Q: What is the target, and where does the antibody Fv sit?

Target sequence: MSDDELMAQCDMGTFKSSGPGGQHRNKRESAVRLRHHPTGIVAQAVEDRSQHKNRSSALSRLRTLIALKVRRPINLDNYTPPVELLQILPLKSTIRSKDVGNQIGPNNPKFSPGMQALLDLLFAVEGSVSEAAKILGLSTGALSRLILSDDSLRAAANELRASKKRTIQ

Starting Fv: VH: QVQLVQSGAEMKKPGASVKVSCKASGYTFTDYLIHWVRQAPGQGLEWMGWINPEDGDTNYAQKFQDWVTMTRDTSINTAYMELRLRSDDTAVYYCARLNLYYSGNGLDDWGQGTLVTVSS VL: DIQMTQSPSFLSASVGDRVTITCRASQGISDYLAWYQQKPGKAPKLLIYAASYLERGVPSRFGGSGSGTEFTLTISSLQPEDFATYYCQQGYISPMTFGPGTKVEIK

In silico complex, binder last:
Amino acid sequence: MSDDELMAQCDMGTFKSSGPGGQHRNKRESAVRLRHHPTGIVAQAVEDRSQHKNRSSALSRLRTLIALKVRRPINLDNYTPPVELLQILPLKSTIRSKDVGNQIGPNNPKFSPGMQALLDLLFAVEGSVSEAAKILGLSTGALSRLILSDDSLRAAANELRASKKRTIQ
Amino acid sequence: QVQLVQSGAEMKKPGASVKVSCKASGYTFTDYLIHWVRQAPGQGLEWMGWINPEDGDTNYAQKFQDWVTMTRDTSINTAYMELRLRSDDTAVYYCARLNLYYSGNGLDDWGQGTLVTVSS
Amino acid sequence: DIQMTQSPSFLSASVGDRVTITCRASQGISDYLAWYQQKPGKAPKLLIYAASYLERGVPSRFGGSGSGTEFTLTISSLQPEDFATYYCQQGYISPMTFGPGTKVEIK
């Protein structure tokens, strides 16, 4: 989905902010708030003097929040891990091809799509880290370490697994 | 087991208001949008809007913008839809939960519906 | 707003028949399409989400396909309990909109 397409799903608001960077930003309506209508998810950015830069930041944050909170369906019968997921896997994964390159870490912008794909798989296997690890050619411990490597990923995975336990019972 | 249980049928006159309740159970109430959809007798489905129970944020269809108010009480896991009634507002009013599987997907759990009859 | 249309508006078919219902969106909605079944006096029931994925507990005789502007719901072997009205619904942009419905009657 392009930035223009995602923006079409949102209400955009602007406002004044007293965020980091001092009092000068308080007098400009450069802060941006995006409300994503299909999901009700809100993202905002307040730290730049440029409304355009804050709009771009808010949109990026919205994409990350969608990745963390909204699950995409997976057909496990014919599942092939997407390249975005392969890129964040440890090099020791048995399903990782040489063409994928080095492991991408949480500070890389491409981590978020991989994180989404990992959480979608975890949801499809009903929160089982051991089943997800098997599918990804990893030990359960190796996958657990990946999940723990990013605070947002860890929190989302824990909430997903807790929700599945309550649903199963 | 996800359940949405709505308040009982109402008979009202034009100009009155109705407040329909929708009590949720079997899931974390604040994690899912509650949508309101109505159906006039013999007619199709009409989307009215949603409420986010986490913060109380709402999004109304333009048709209902000045007529509907959606609220919630998170202490009792209950969403409310209040509508200022006109003579053509006779319908069954449903609450429904947004599916988490894919953004903008379907409403995976529905209340049983509340018939609101408007007669002069 | 995205207008949703359905065809046919009404059909009559025999048990065991293959039934196909078409839904069209006035603009592209990717795969943000759901299908619902509604029996008289009951709330709608989600059948298909993301255009082609079956909701849990839905019989495998139901299938969905399509992307963009044109979508189909197929019932591979119609059963007596499939007498109902079927609605498509887009969730791509606000406001969420439904098709007008297709009433399926069993001969």

A: It is a prokaryotic-type class I peptide chain release factor domain-containing protein. The site centers on target Arg33 to Ile41 and Lys69 to Asn75, flanked by the N-terminal region, Phe123 and Glu159. Numbering runs sequentially along each chain. All structures and binding changes here are computed predictions, not observations.

Q: Heavy-chain Leu100, in CDR-H3, shares a backbone hydrogen bond with target Arg71. I only have budget for mutants that improve binding. Does L100F qualify?

A: It qualifies; predicted binding goes up, and this becomes the template for further mutations. Phe100 only grazes target Lys69, Val70 and Arg71, so the contacts don't explain the gain.

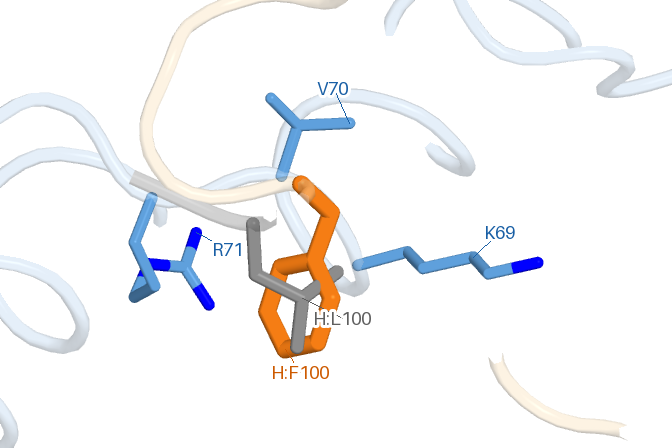
Heavy-chain L100F, with the old side chain gray, the new one orange, and target Lys69, Val70 and Arg71 blue. The close-ups each come from a single predicted structure, whose polar contacts are dashed; a bond that most other predictions lack is treated as absent in the text.

Q: Heavy-chain Tyr101 rests against target Phe123, and light-chain framework Tyr49 against target Pro73. Is binding enhanced by heavy-chain Y101F with light-chain Y49F?

A: No, it is predicted to diminish. Phe101 meets target Arg71 and Phe123, while Phe49 hardly reaches Pro73. Either lost hydroxyl could be responsible.

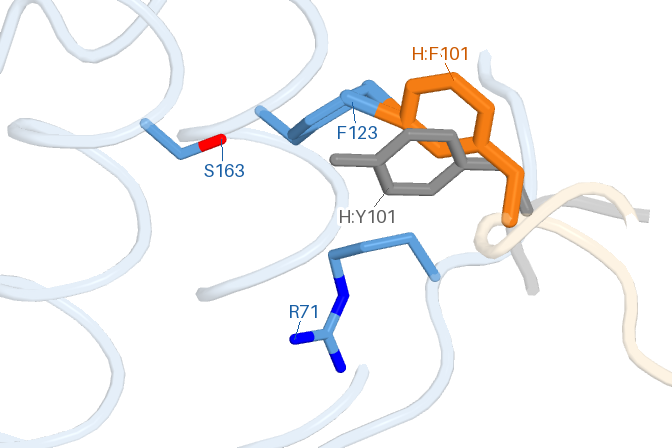
Heavy-chain Y101F with target Arg71, Phe123 and Ser163.

Q: Heavy-chain Ser103, in CDR-H3, brushes target Val70 and Arg72. Is S103A an upgrade?

A: No, more of a predicted sidegrade, so serine stays. Alanine still brushes Val70, and the hydroxyl seems to contribute little here.

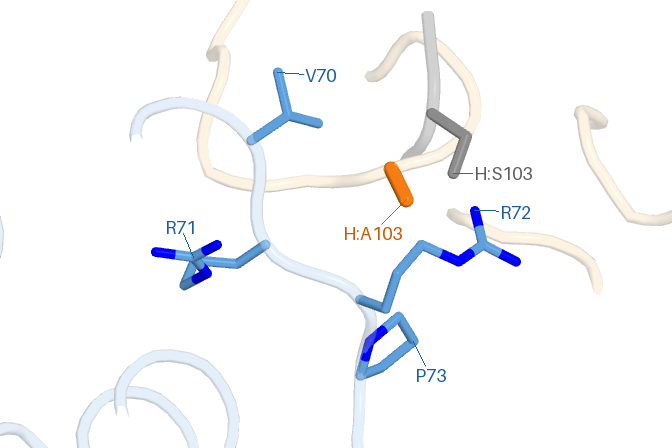
Heavy-chain S103A beside target Val70 through Pro73.

Q: Light-chain Ala50, in CDR-L2, sits against target Pro73. Say we engineer in A50S. Gain, loss, or no real change?

A: A predicted loss. Serine makes only faint contact with Pro73, and light-chain Asp31 loses its salt bridge to target Arg72. A polar hydroxyl may suit the nonpolar proline ring poorly.

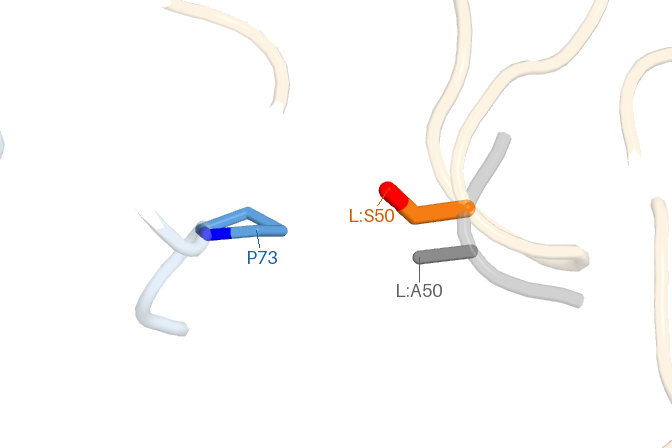
Light-chain A50S beside target Pro73.

Q: Heavy-chain Phe100 lightly touches target Lys69, Val70 and Arg71. Is F100D an improvement or a regression over the template?

A: A large predicted regression, with no reliable binding pose. Despite the basic target residues nearby, this position may need hydrophobic bulk, since a carboxylate is costly to remove from water.

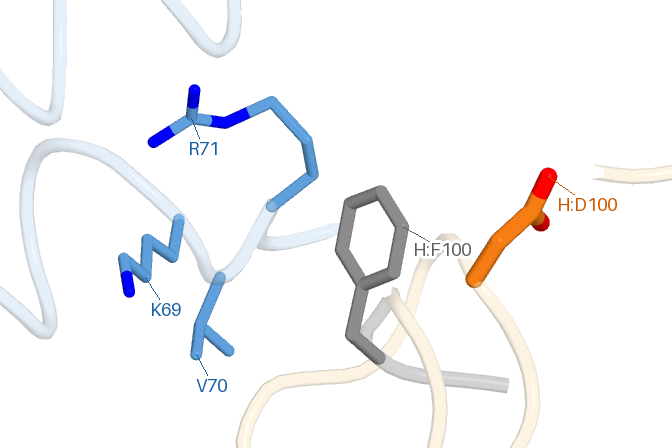
Heavy-chain F100D with target Lys69, Val70 and Arg71.

Q: Take that same phenylalanine and the alanine against target Pro73. Does heavy-chain F100E with light-chain A50R earn a place in my budget?

A: It doesn't; predicted binding falls steeply, and the Fv cannot be placed with confidence. That fits position 100 disfavoring acids, though the bulky arginine could also be responsible.

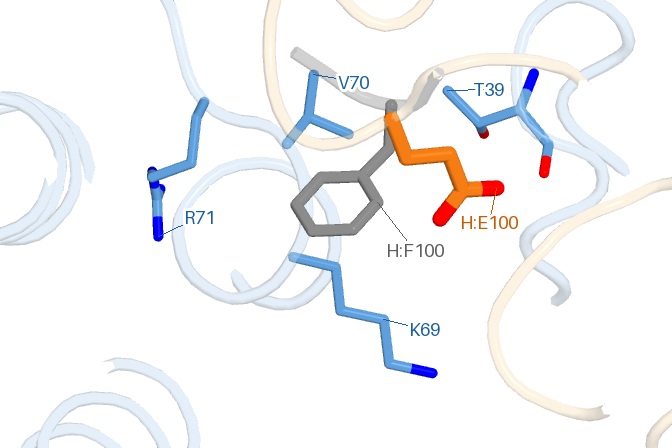
Heavy-chain F100E with target Thr39, Lys69, Val70 and Arg71.

Q: Heavy-chain Asp31, in CDR-H1, lies near the similarly charged target Glu159. Does D31E enhance binding?

A: No, predicted binding is essentially unaltered, and Asp31 stays. Glutamate keeps a negative charge near Glu159, so any repulsion probably persists.

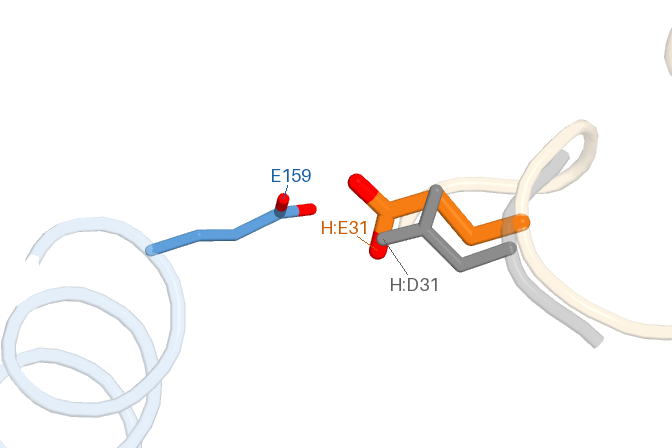
Heavy-chain D31E near target Glu159.

Q: In CDR-H2, heavy-chain Asp57 forms a salt bridge with target Arg35, while heavy-chain Asn59 skims target Arg35 and His37. Is D57Q with N59Y an upgrade?

A: No, a major predicted downgrade. Tyr59 lies against His37, but Gln57 only grazes target Arg35 and Val42. Losing the charge pair is the likely cost, although neither mutation is tested alone.

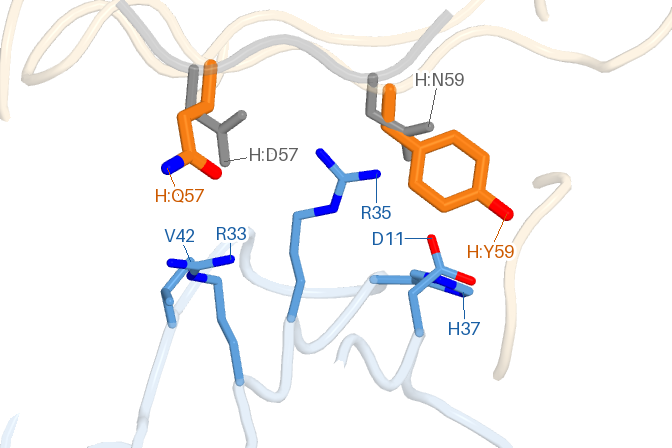
Heavy-chain D57Q and N59Y with target Arg33, Arg35, His37 and Val42.

Q: Light-chain Tyr32, in CDR-L1, contacts target Met1. Light-chain Tyr92, in CDR-L3, leans on target Gln9 and hydrogen-bonds to it through its own backbone. Say we introduce Y32I and Y92K. Gain, loss, or no real change?

A: A large predicted loss, leaving no trustworthy pose. Removing both rings may strip away packing against the target's N-terminal region, but their separate shares are unknown.

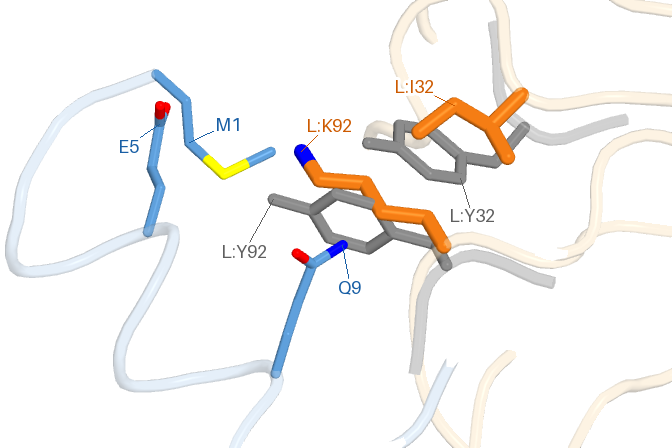
Light-chain Y32I and Y92K with target Met1, Glu5 and Gln9.

Q: Heavy-chain Leu33, in CDR-H1, covers target Thr39 and Gly40, and light-chain Ser94 meets target His37. Is heavy-chain L33N with light-chain S94A an improvement or a regression?

A: A severe predicted regression, with the pose too uncertain to read. Polar asparagine may spoil leucine's snug fit, or the serine hydroxyl may matter.

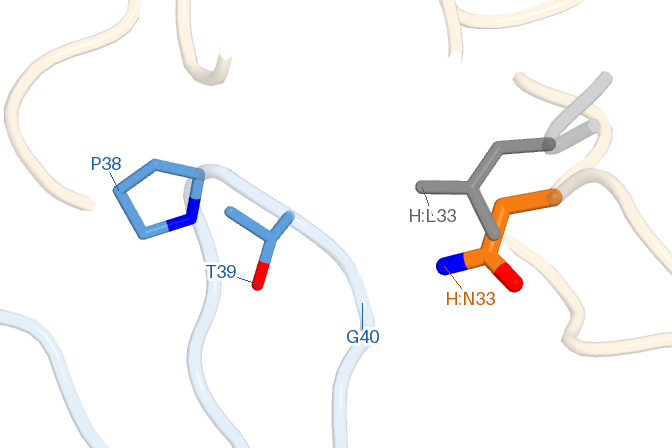
Heavy-chain L33N with target Pro38, Thr39 and Gly40.

Q: Back to heavy-chain Tyr101, against target Phe123. Does Y101R qualify for my budget?

A: It doesn't; predicted binding is flat, so the template keeps tyrosine. Arginine merely skims target Val70 and Arg71, suggesting that the ring's contact with Phe123 is dispensable.

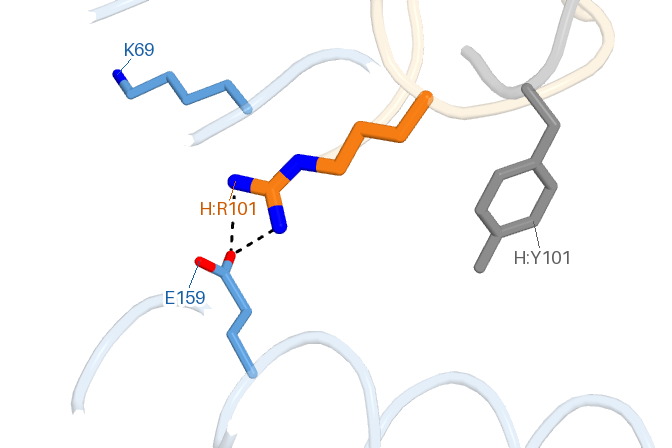
Heavy-chain Y101R near target Lys69 and Glu159, with the old binder overlaid on the new pose.

Q: Light-chain Gly91, in CDR-L3, just reaches target Pro38. Is binding enhanced by G91V?

A: Yes, enhanced in the prediction, and it joins L100F in the template. Valine itself still hardly touches Pro38. However, light-chain Tyr32 now settles on that proline, light-chain Met96 meets target His37, and light-chain Ser94 gains a backbone hydrogen bond to that histidine. Heavy-chain Tyr101 leaves target Phe123. Replacing flexible glycine may help indirectly, by steadying the loop and positioning its neighbors.

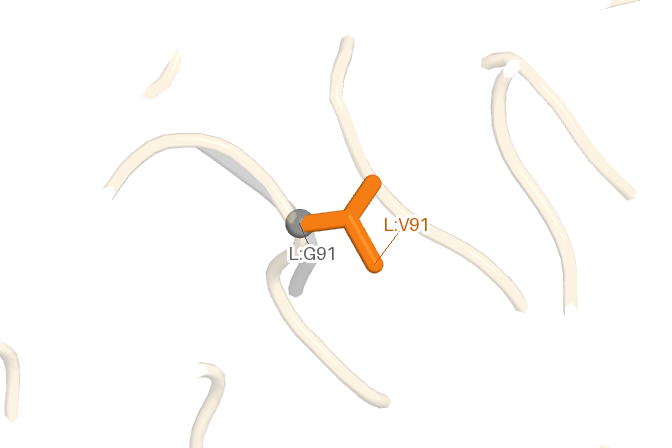
Light-chain G91V, with no target residue close enough to be drawn.

Q: Light-chain Tyr32 now rests on target Pro38, and light-chain Ile93 on target Gln9. Is Y32E with I93S an upgrade?

A: No, a steep predicted downgrade, and the pose shifts. Glu32 only brushes target Gln9 and Pro38, and Ser93 target Ala8 and His37. These smaller, more polar side chains probably cannot replace the lost packing.

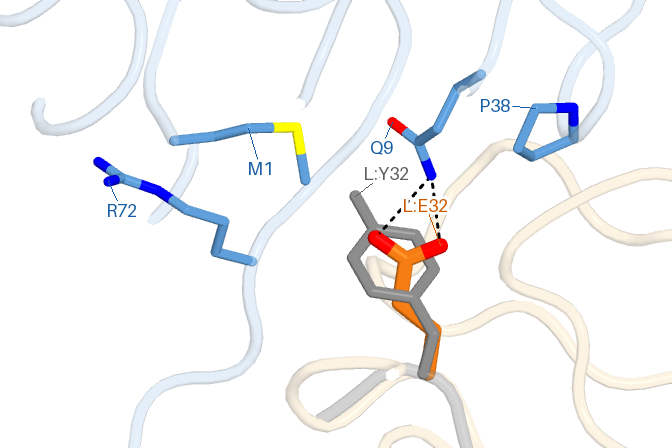
Light-chain Y32E with target Met1, Gln9, Pro38 and Arg72.

Q: Say we instead enlarge the ring on target Pro38 with light-chain Y32W. Gain, loss, or no real change?

A: No real change is predicted, so tyrosine stays. Tryptophan spans target Met1, Gln9 and Pro38. Light-chain Met96 also reaches Pro38, and heavy-chain Tyr101 regains target Phe123. A larger ring seems tolerated, but extra contact need not strengthen predicted binding.

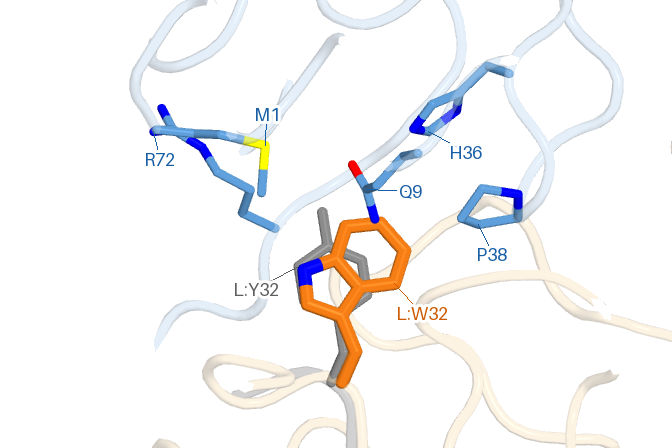
Light-chain Y32W with target Met1, Gln9, His36 and Pro38.

Q: In the template, heavy-chain Tyr101 grazes target Lys69 and Arg71, and light-chain Met96, in CDR-L3, lies against target His37. Is heavy-chain Y101R with light-chain M96F an improvement or a regression?

A: A predicted improvement, and both are kept. Arg101 forms a salt bridge with target Glu159 and a backbone hydrogen bond with target Arg71. Phe96 covers target His37 and Pro38.

Elsewhere, heavy-chain Asn59 and Phe100 gain packing against target His37 and Ile41, respectively, and light-chain Ile93 moves from target Gln9 to Ala8. Light-chain Tyr32 loses its Pro38 packing, and light-chain Ser94 its hydrogen bond.

Charge pairing and aromatic packing may both help. Y101R alone makes little difference on the earlier template, which hints at M96F or a combined effect, but M96F is never tested separately.

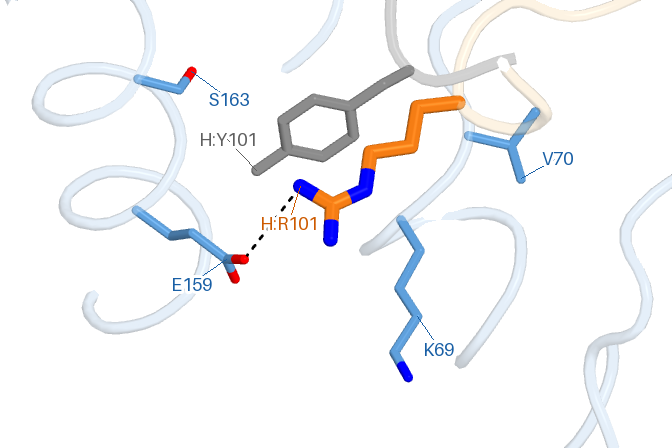
Heavy-chain Y101R with target Lys69, Val70, Glu159 and Ser163.

Q: Which design comes out best overall?

A: The one carrying heavy-chain L100F and Y101R with light-chain G91V and M96F. It is predicted to bind far better than the starting Fv, with a confidently modelled interface.

Final Fv: VH: QVQLVQSGAEMKKPGASVKVSCKASGYTFTDYLIHWVRQAPGQGLEWMGWINPEDGDTNYAQKFQDWVTMTRDTSINTAYMELRLRSDDTAVYYCARLNFRYSGNGLDDWGQGTLVTVSS VL: DIQMTQSPSFLSASVGDRVTITCRASQGISDYLAWYQQKPGKAPKLLIYAASYLERGVPSRFGGSGSGTEFTLTISSLQPEDFATYYCQQVYISPFTFGPGTKVEIK

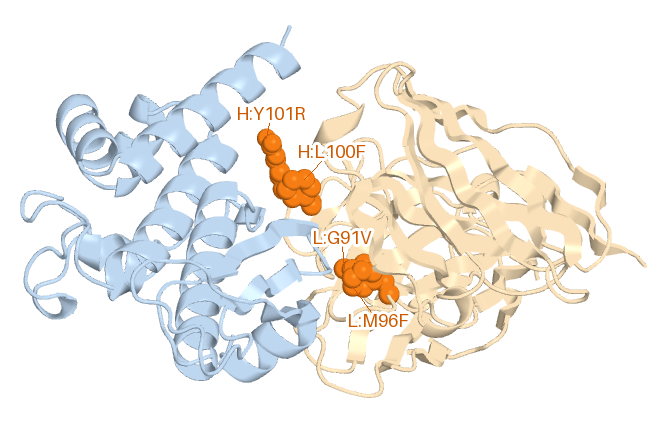
The final complex, with the target pale blue, the binder pale orange, and side chains that differ from the start as orange spheres.

Q: What does this target want from a binder?

A: The predictions favor hydrophobic and aromatic cover over target His37 to Ile41, supplied by heavy-chain Leu33, Trp50 and Phe100 and light-chain Phe96, with valine at light-chain 91 as likely support. Around that patch they favor complementary charges: heavy-chain Asp57 for target Arg35 and, in the final combination, heavy-chain Arg101 for target Glu159. The CDR-H3 backbone pairs with target Arg71, while tyrosines at heavy-chain 102, light-chain 53 and light-chain 92 meet target Phe123, Pro73 and Gln9, respectively. Some of these roles rest on modelled contacts alone.

They disfavor acids at heavy-chain 100 and serine at light-chain 50. Judging from paired mutations, they also argue against breaking the Arg35 salt bridge or trading ring and aliphatic packing for polar side chains.